# A nanobody interface with a MazF family protein

The target was a protein, or possibly one domain of a protein, from a MazF family toxin-antitoxin system of Limosilactobacillus. Its binding site spanned strands, loops and a short helical stretch, and combined exposed hydrophobic side chains with many basic residues and a few acidic ones.

Target sequence: MRTNQIYTAYVSWGLDGKRRPVLIVEDKNKNVFCYRITSKYKNKSERIKKNYFPLMDWKIEGLDKQSYIDVGDIIKLSKEHVSFRLVGELSIRDIEALVEFIRNRYEI

Starting nanobody (VHH) sequence: EVQLVESGGGLVQPGGSLRLSCAASGFFDFSKQMIGWVRRAPGKGEELVAYIDLFDDDTDYADSVKGRFTISADISKNTAYLQMNSLRVEDTAVYYCAKLRMYFPDDFDHWGQGTLVTVSS

The two are predicted to dock like this:
């Protein structure tokens, strides 16, 4: 897996599983480090929303609705326990905007 | 530290209703958590009956409770709920609130003490 690719990650807790999109940050050994992606923005607190980067090109990036990258948390996923499926990769303009978004967050 | 405290259990007749509450504390971001209700009946294993994924506003239910149970949450109160309708004798169990680990199957991170639900005529 490469940085800036979008995969779905699948896990089940004894019920029907659900695939959830993630942005690949780093693929290292048996683990993958990711940001989570969600379409659920409106009901989050202002503090949480400050970390939600709005994708501009979500459709060509393999997502089916307006989606946000939560850069507030990097999650670590095990390749042994999580099923991954490639759905796309960030556009160049979304990569550039994301880098600027993260930089501006850090300076505050 | 994370704590989960269940309440609302009791004795009801078949066909009755109960609402369980799970009061959460110690979470940095409750609105990003995944909360489930697990029940344990005498002589039976654990059953995840419902979960709510607050990050994605998603819910799911075991087939045994679909259409009768509804999971919900109030973010402002850091509380999850299980509305149990049309209760049956088979629903008799201790009900636990648990924090699920996102992307780790069969992994419950924190548990409450449980609340007893008895369905009996």
């Amino acid at each position: 897996m490469r940085t800036n690719q979008i995969y779905t990650a699948y896990v089940s807790w004894g019920l029907d599983g659900k695939r959830r999109p993630v942005l690949i940050v780093e693929d290292k050994n048996k683990n993958v480090f990711c940001y989570r992606i969600t379409s659920k923005y409106k009901n989050k607190s202002e503090r949480i929303k400050k970390n939600y980067f709005p994708l501009m090109d979500w459709k060509i990036e393999g997502l089916d609705k307006q989606s946000y990258i939560d850069v507030g948390d990097i999650i670590k996923l095990s390749k042994e326990h999580v099923s991954f499926r490639l759905v796309g990769e960030l556009s160049i303009r979304d990569i550039e905007a994301l880098v600027e978004f993260i930089r501006n967050r850090y300076e505050i | 530290e994370v704590q989960l405290v269940e309440s609302g259990g009791g004795l009801v007749q078949p066909g009755g209703s109960l609402r369980l509450s799970c009061a959460a504390s110690g979470f940095f971001d409750f609105s990003k958590q995944m909360i489930g209700w697990v029940r344990r009946a005498p002589g039976k294993g654990e059953e995840l009956v419902a979960y709510i994924d607050l990050f994605d506003d998603d819910t799911d239910y075991a087939d045994s409770v679909k259409g009768r149970f509804t999971i919900s949450a109030d973010i402002s109160k850091n509380t999850a709920y299980l509305q149990m309708n049309s209760l049956r004798v088979e629903d008799t169990a201790v009900y636990y609130c648990a924090k699920l680990r996102m992307y780790f199957p069969d992994d419950f991170d924190h548990w409450g003490q449980g609340t007893l639900v008895t369905v009996s005529s």

All structures and outcomes described here were predicted by computation, and none was tested experimentally. Residues were numbered sequentially along each chain, not by an antibody convention. At each step, replacements were made in the best binder so far, termed the incumbent, and the variant was compared with it.

## The CDR3 loop and the CDR2 surface

In step 1, predicted binding to the target was improved under Tyr103Gly. The tyrosine had rested against target Ala9, Val11, Arg20, Ile75 and Leu77, whereas glycine only grazed the target around Leu77, Ser78 and His81. Elsewhere, binder Tyr51 gained a hydrogen bond to target Arg20, and the backbone of binder Lys32 gained one to target Arg36. Removing the ring may have let the binder seat itself more favorably. The variant became the incumbent.

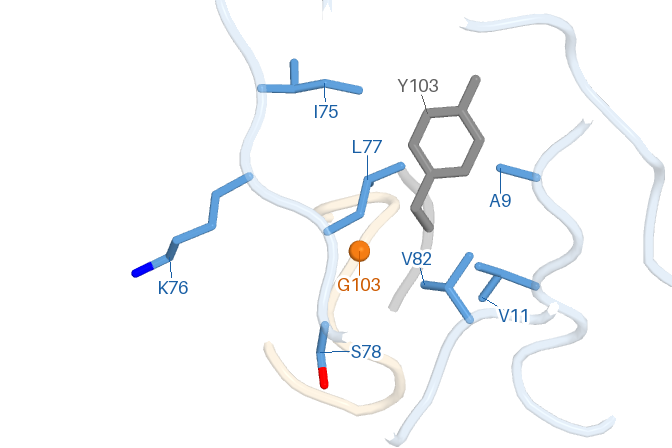
Tyr103Gly, with the old side chain in gray, the new residue in orange, and target residues including Val11, Ile75, Leu77 and Ser78 in blue. In every panel, a dashed line is a polar contact in that particular model; the discussion ignores those that don't recur across predictions.

Taken alone, the Asp53Gly variant of step 2 was predicted to bind far less tightly than the incumbent. The aspartate had formed a salt bridge with target Arg20, and without it the binder could not be placed reliably on the target. This suggested that the charge pair helped to anchor CDR2, and Asp53 was retained.

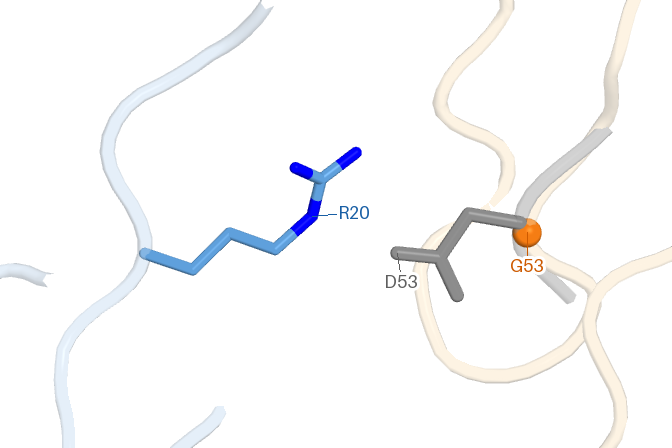
Asp53Gly beside target Arg20, with the variant laid onto the earlier design's pose.

In step 3, the variant combining Tyr51Phe and Gly103Lys seemed, as modelled, to bind less strongly than the incumbent. Phenylalanine still lay against target Trp13 and Leu15 but lacked the hydroxyl that had bonded to target Arg20, while the lysine found no stable partner. Either replacement could have been responsible, and neither was kept.

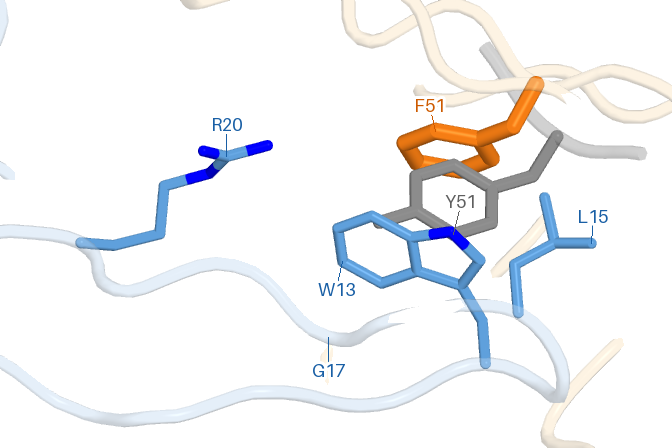
Tyr51Phe with target Trp13, Leu15, Gly17 and Arg20.

Adding Pro105Gly in step 4 was expected to make binding essentially no different. Proline had contacted target Val11, Trp13 and His81, of which glycine only brushed the last. New contacts from binder Arg101 and Asp107 to target Trp13 may have offset the loss. The incumbent was unchanged.

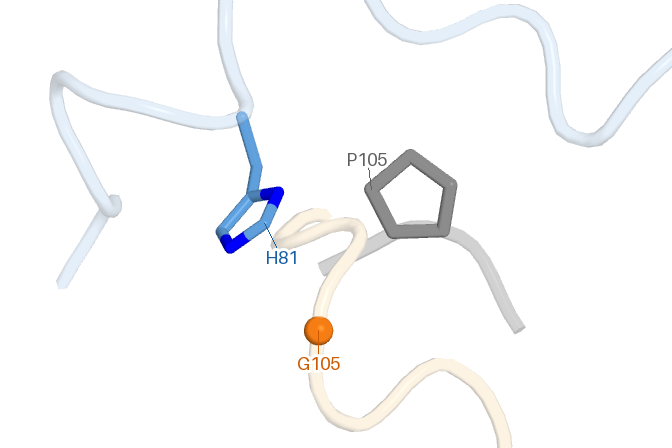
Pro105Gly near target His81, with the old binder laid onto the new pose.

## The CDR1 edge and the CDR3 tip

In step 5, computed binding was improved under Ser31Glu. Serine had made only marginal contact with target Lys44 and Ile48. The longer glutamate lay against Ile48 and hydrogen-bonded to both the backbone and the side chain of target Ser45. A carboxylate can accept bonds from an amide and a hydroxyl at once, which probably suited this loop. Glu31 was carried forward with Gly103.

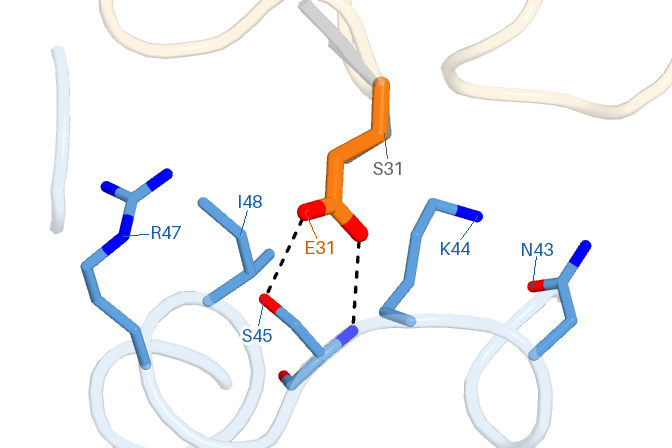
Ser31Glu with target Asn43, Lys44, Ser45, Arg47 and Ile48.

On its own, Gly103Phe in step 6 gave a variant predicted to bind far less tightly than the incumbent. By this stage, binder Gly103 shared a main-chain hydrogen bond with target Ser78. Phenylalanine exchanged it for hydrophobic contact with target Ala9, Val11, Ile75 and Leu77, much like the original tyrosine, and the bonds gained by binder Lys32 and Tyr51 in step 1 disappeared. Filling this patch apparently cost more than it returned, and glycine stayed.

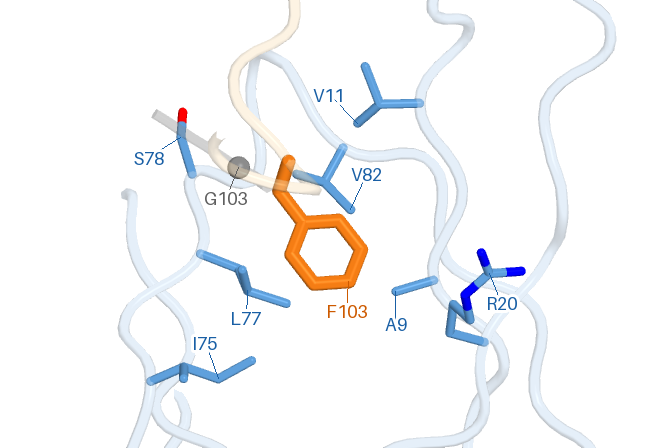
Gly103Phe with target residues including Ala9, Val11, Ile75, Leu77 and Ser78.

The Pro105Leu variant of step 7 appeared in the prediction to bind less strongly than the incumbent and was set aside. Both side chains met target His81, although binder Asp60 lost a hydrogen bond to the backbone of target Gly17. The local contacts did not explain the result. Since glycine had been tolerated, added bulk was a likelier cause than loss of the proline ring.

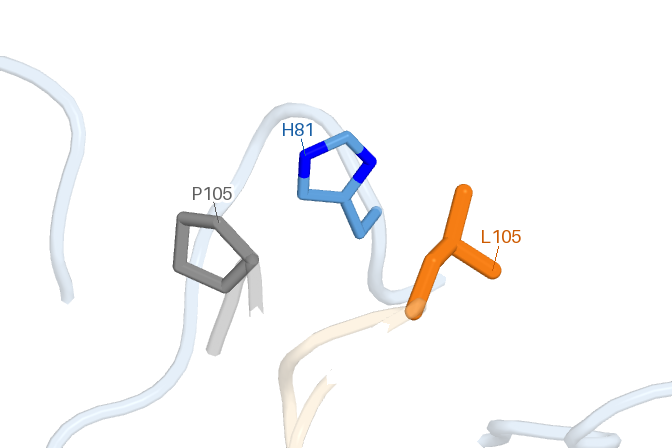
Pro105Leu near target His81, with the old binder laid onto the new pose.

Introducing Gly103Ala in step 8 was expected to make binding much weaker. Alanine touched target Leu77, but the main-chain bond to target Ser78 was absent, and binder Met102 lost contact with target Val11 and Leu77. That even a methyl group was so costly suggested a need for the close approach or backbone geometry that glycine allows. Gly103 was again retained.

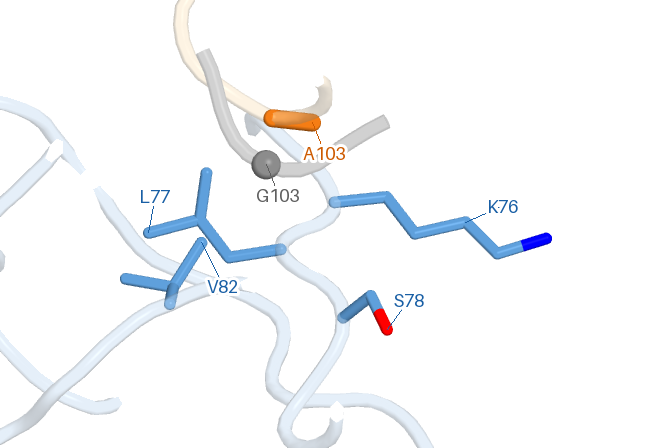
Gly103Ala with target Lys76, Leu77, Ser78 and Val82.

## CDR2 and its neighboring loops

In step 9, modelled binding was largely preserved under Phe28Val and Asp58Gln. Valine kept the hydrogen bond to target Arg47, which came from the binder backbone and needed no ring. Glutamine stayed against target Lys18, although the salt bridges to that lysine from binder positions 58 and 56 were lost. These bridges therefore seemed dispensable in this combination, but the pair was not adopted.

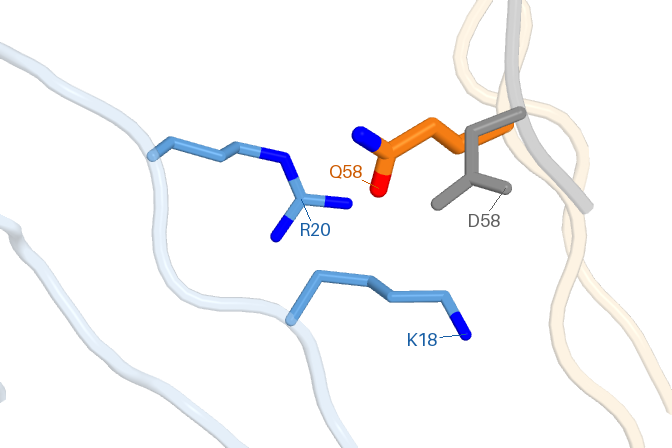
Asp58Gln with target Lys18 and Arg20.

Taken alone, the Phe55Tyr variant of step 10 was computed to bind far less tightly than the incumbent. Phenylalanine had nestled among target Arg36, Ile37, Thr38 and Asp70. Tyrosine added a hydrogen bond to Asp70 but lost contact with Ile37, and binder Lys32 and Tyr51 lost their bonds to target Arg36 and Arg20. The site probably could not accommodate the hydroxyl without disturbing its surroundings, and Phe55 remained.

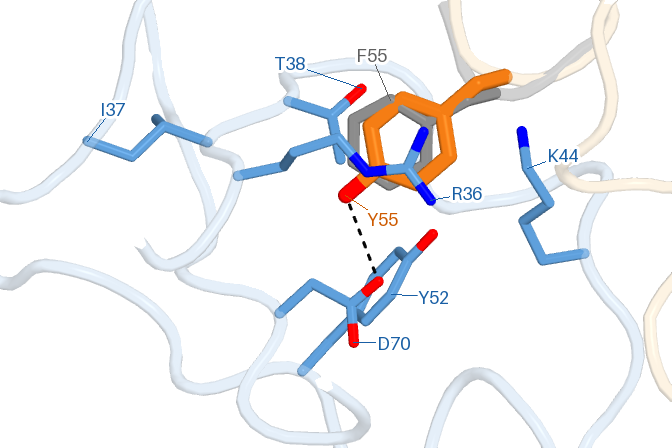
Phe55Tyr with target Arg36, Ile37, Thr38, Lys44, Tyr52 and Asp70.

In step 11, the Leu54Thr variant seemed by prediction to bind less strongly than the incumbent and was dropped. Both residues only skimmed target Lys44, so direct contact offered no explanation. Binder Phe28 lost its backbone bond to target Arg47, and binder Met102 its contact with target Val11, perhaps because leucine had helped to support the binding loops.

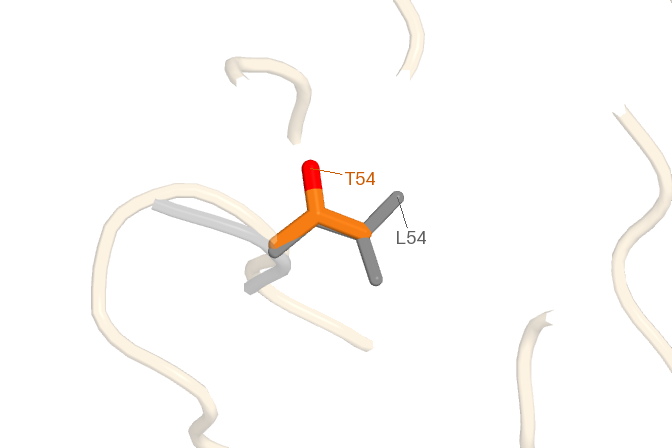
Leu54Thr, with no target residue close enough to be drawn.

Adding Asp53Glu in step 12 was expected to make binding weaker. Although the charge was conserved, the salt bridge with target Arg20 gave way to glancing contact with target Arg20 and Arg36. Together with the glycine variant, this implied that the carboxylate had to be both present and precisely placed. The shorter aspartate was kept.

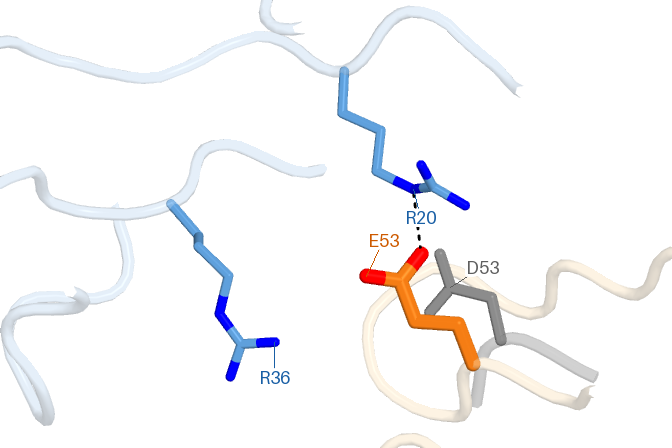
Asp53Glu with target Arg20 and Arg36.

In step 13, predicted binding was severely impaired under Glu31His and Leu100Glu. Histidine remained against target Ile48 but made no hydrogen bond to target Ser45. Glutamate at position 100 contacted target Trp13, as leucine had, and also bonded to its backbone, but brought a charge to a hydrophobic contact. The binder's pose shifted as well. The contributions of the two replacements could not be separated, and both were discarded.

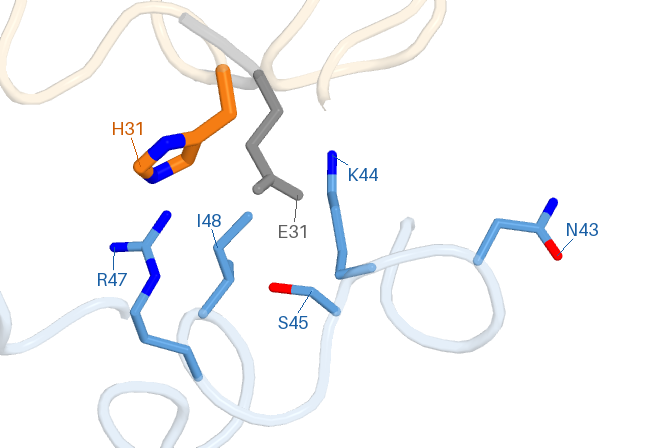
Glu31His with target Asn43, Lys44, Ser45, Arg47 and Ile48.

Taken as a pair, Asp57Glu and Asp58Ser in step 14 gave a variant predicted to bind more tightly than the incumbent. Position 57 stayed against target Lys40 and traded a hydrogen bond to target Asn43 for a salt bridge with target Lys44. Serine kept contact with target Lys18 without the former salt bridge, while binder Asp56 gained a bridge to target Arg20 and lost its bond to target Thr38. Greater reach at position 57 or less crowding of negative charge in CDR2 may have helped. Both replacements were carried forward.

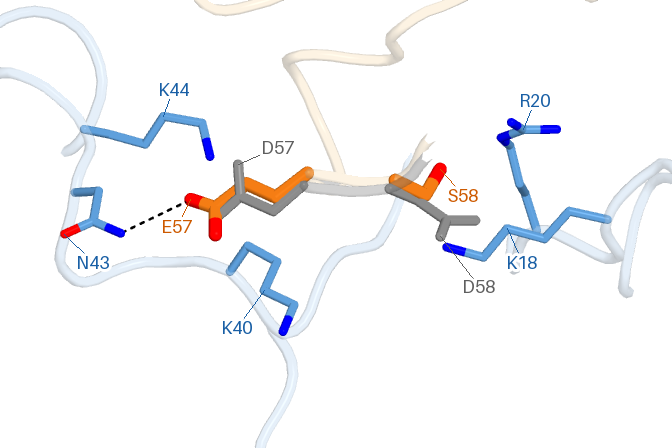
Asp57Glu and Asp58Ser with target Lys18, Arg20, Lys40, Asn43 and Lys44.

## The target Trp13 patch and the charged flank

The Phe108Thr variant of step 15 seemed, in the model, to bind about as strongly as the incumbent. Phenylalanine had scarcely reached target Trp13, and threonine made no persistent contact. The position appeared peripheral to the interface, and the incumbent stood.

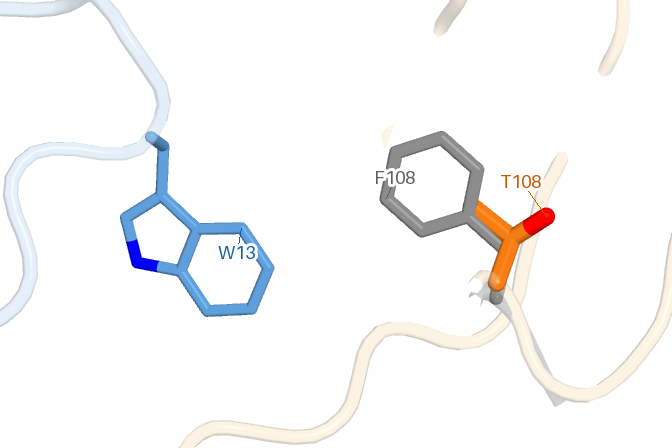
Phe108Thr with target Trp13.

Introducing Glu31Phe in step 16 was expected to make binding far weaker. Glutamate had bonded to target Ser45 and lain against target Ile48, whereas no dependable arrangement of the complex emerged with phenylalanine. A bulky ring unable to form those hydrogen bonds was presumably a poor match for this polar loop. Glu31 was retained.

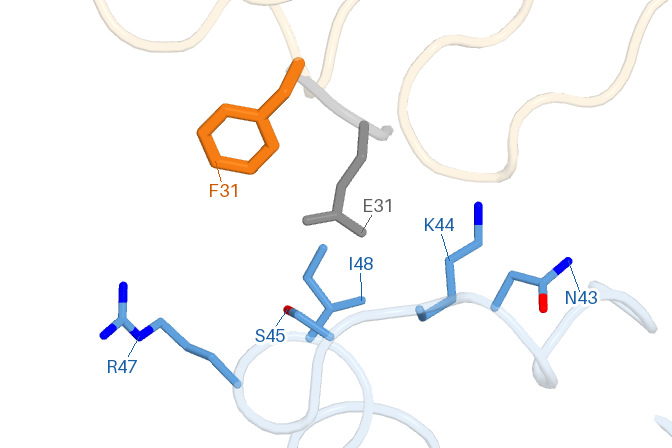
Glu31Phe with target Asn43, Lys44, Ser45, Arg47 and Ile48.

In step 17, computed binding was greatly impaired under Glu57Asp and Met102Pro. The shorter acid lost the salt bridge with target Lys44. Methionine had lain against target Trp13, Arg20 and Leu77, whereas proline made only faint contacts, and the adjacent binder Gly103 lost its bond to target Ser78. Proline may have distorted CDR3, although its effect was not isolated. Neither replacement was kept.

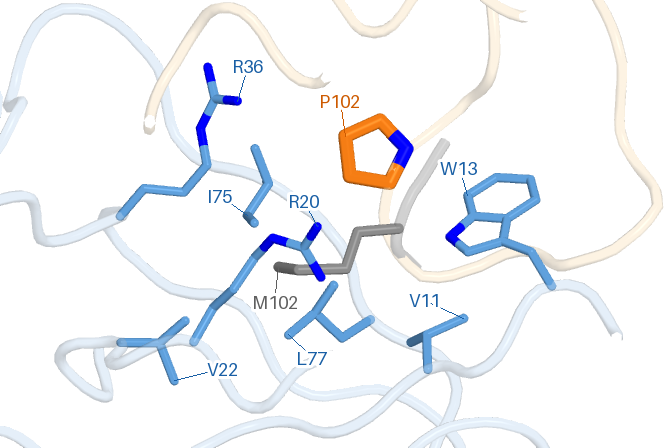
Met102Pro with target residues including Trp13, Arg20, Arg36 and Leu77.

Taken together, Lys32Arg and Met34Val in step 18 gave a variant predicted to bind about as tightly as the incumbent. Lysine had formed salt bridges with target Asp70 and Asp73; arginine kept the former and rested against target Gly72 and Asp73. Valine, like methionine, contacted target Trp13. New salt bridges from binder Asp53 and Asp56 to target Arg36 may have balanced the loss. The incumbent was retained.

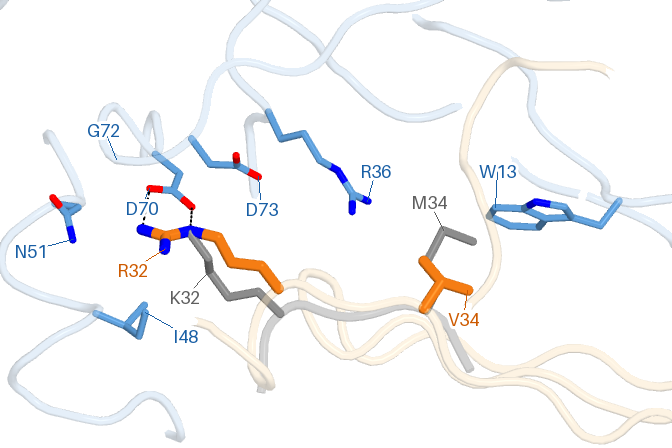
Lys32Arg and Met34Val with target residues including Trp13, Arg36, Asp70, Gly72 and Asp73.

## The interface as a whole

The best design overall was that of step 14, carrying Ser31Glu, Asp57Glu, Asp58Ser and Tyr103Gly. It ranked far above the starting design in predicted binding, and its interface was modelled with confidence.

Final sequence: EVQLVESGGGLVQPGGSLRLSCAASGFFDFEKQMIGWVRRAPGKGEELVAYIDLFDESTDYADSVKGRFTISADISKNTAYLQMNSLRVEDTAVYYCAKLRMGFPDDFDHWGQGTLVTVSS

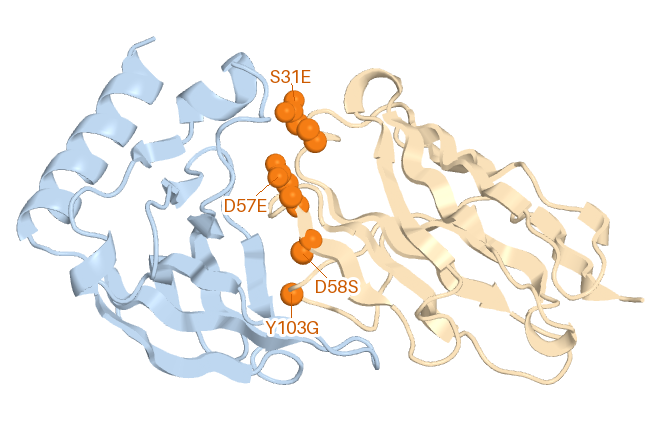
The whole final complex, with the target in pale blue, the binder in pale orange, and side chains that differ from the start as orange spheres.

On the polar part of the site, the predictions favored acidic side chains of suitable length: binder Asp53 opposite target Arg20, and binder Glu31 opposite target Ser45. Binder Glu57, which reached target Lys44, was favored in combination with Ser58. Target Asp70 and Asp73 were met by a basic residue at binder position 32, where arginine was tolerated alongside Met34Val.

Elsewhere, the predictions favored phenylalanine at binder position 55 and glycine at 103, whose backbone could pair with target Ser78. The preferred design covered the target's Trp13 and Leu15 patch with binder Met34, Leu48, Tyr51, Leu100 and Met102, while binder positions 28, 58 and 108 accepted the changes tried.

The predictions argued against any side chain at binder position 103, an added hydroxyl at 55, removal or lengthening of the acid at 53, phenylalanine at 31, threonine at 54 and leucine at 105. Binder His31, Phe51, Glu100 and Pro102 were disfavored only as members of pairs. Overall, well-placed polar bonds and a close backbone fit were favored over added side-chain bulk.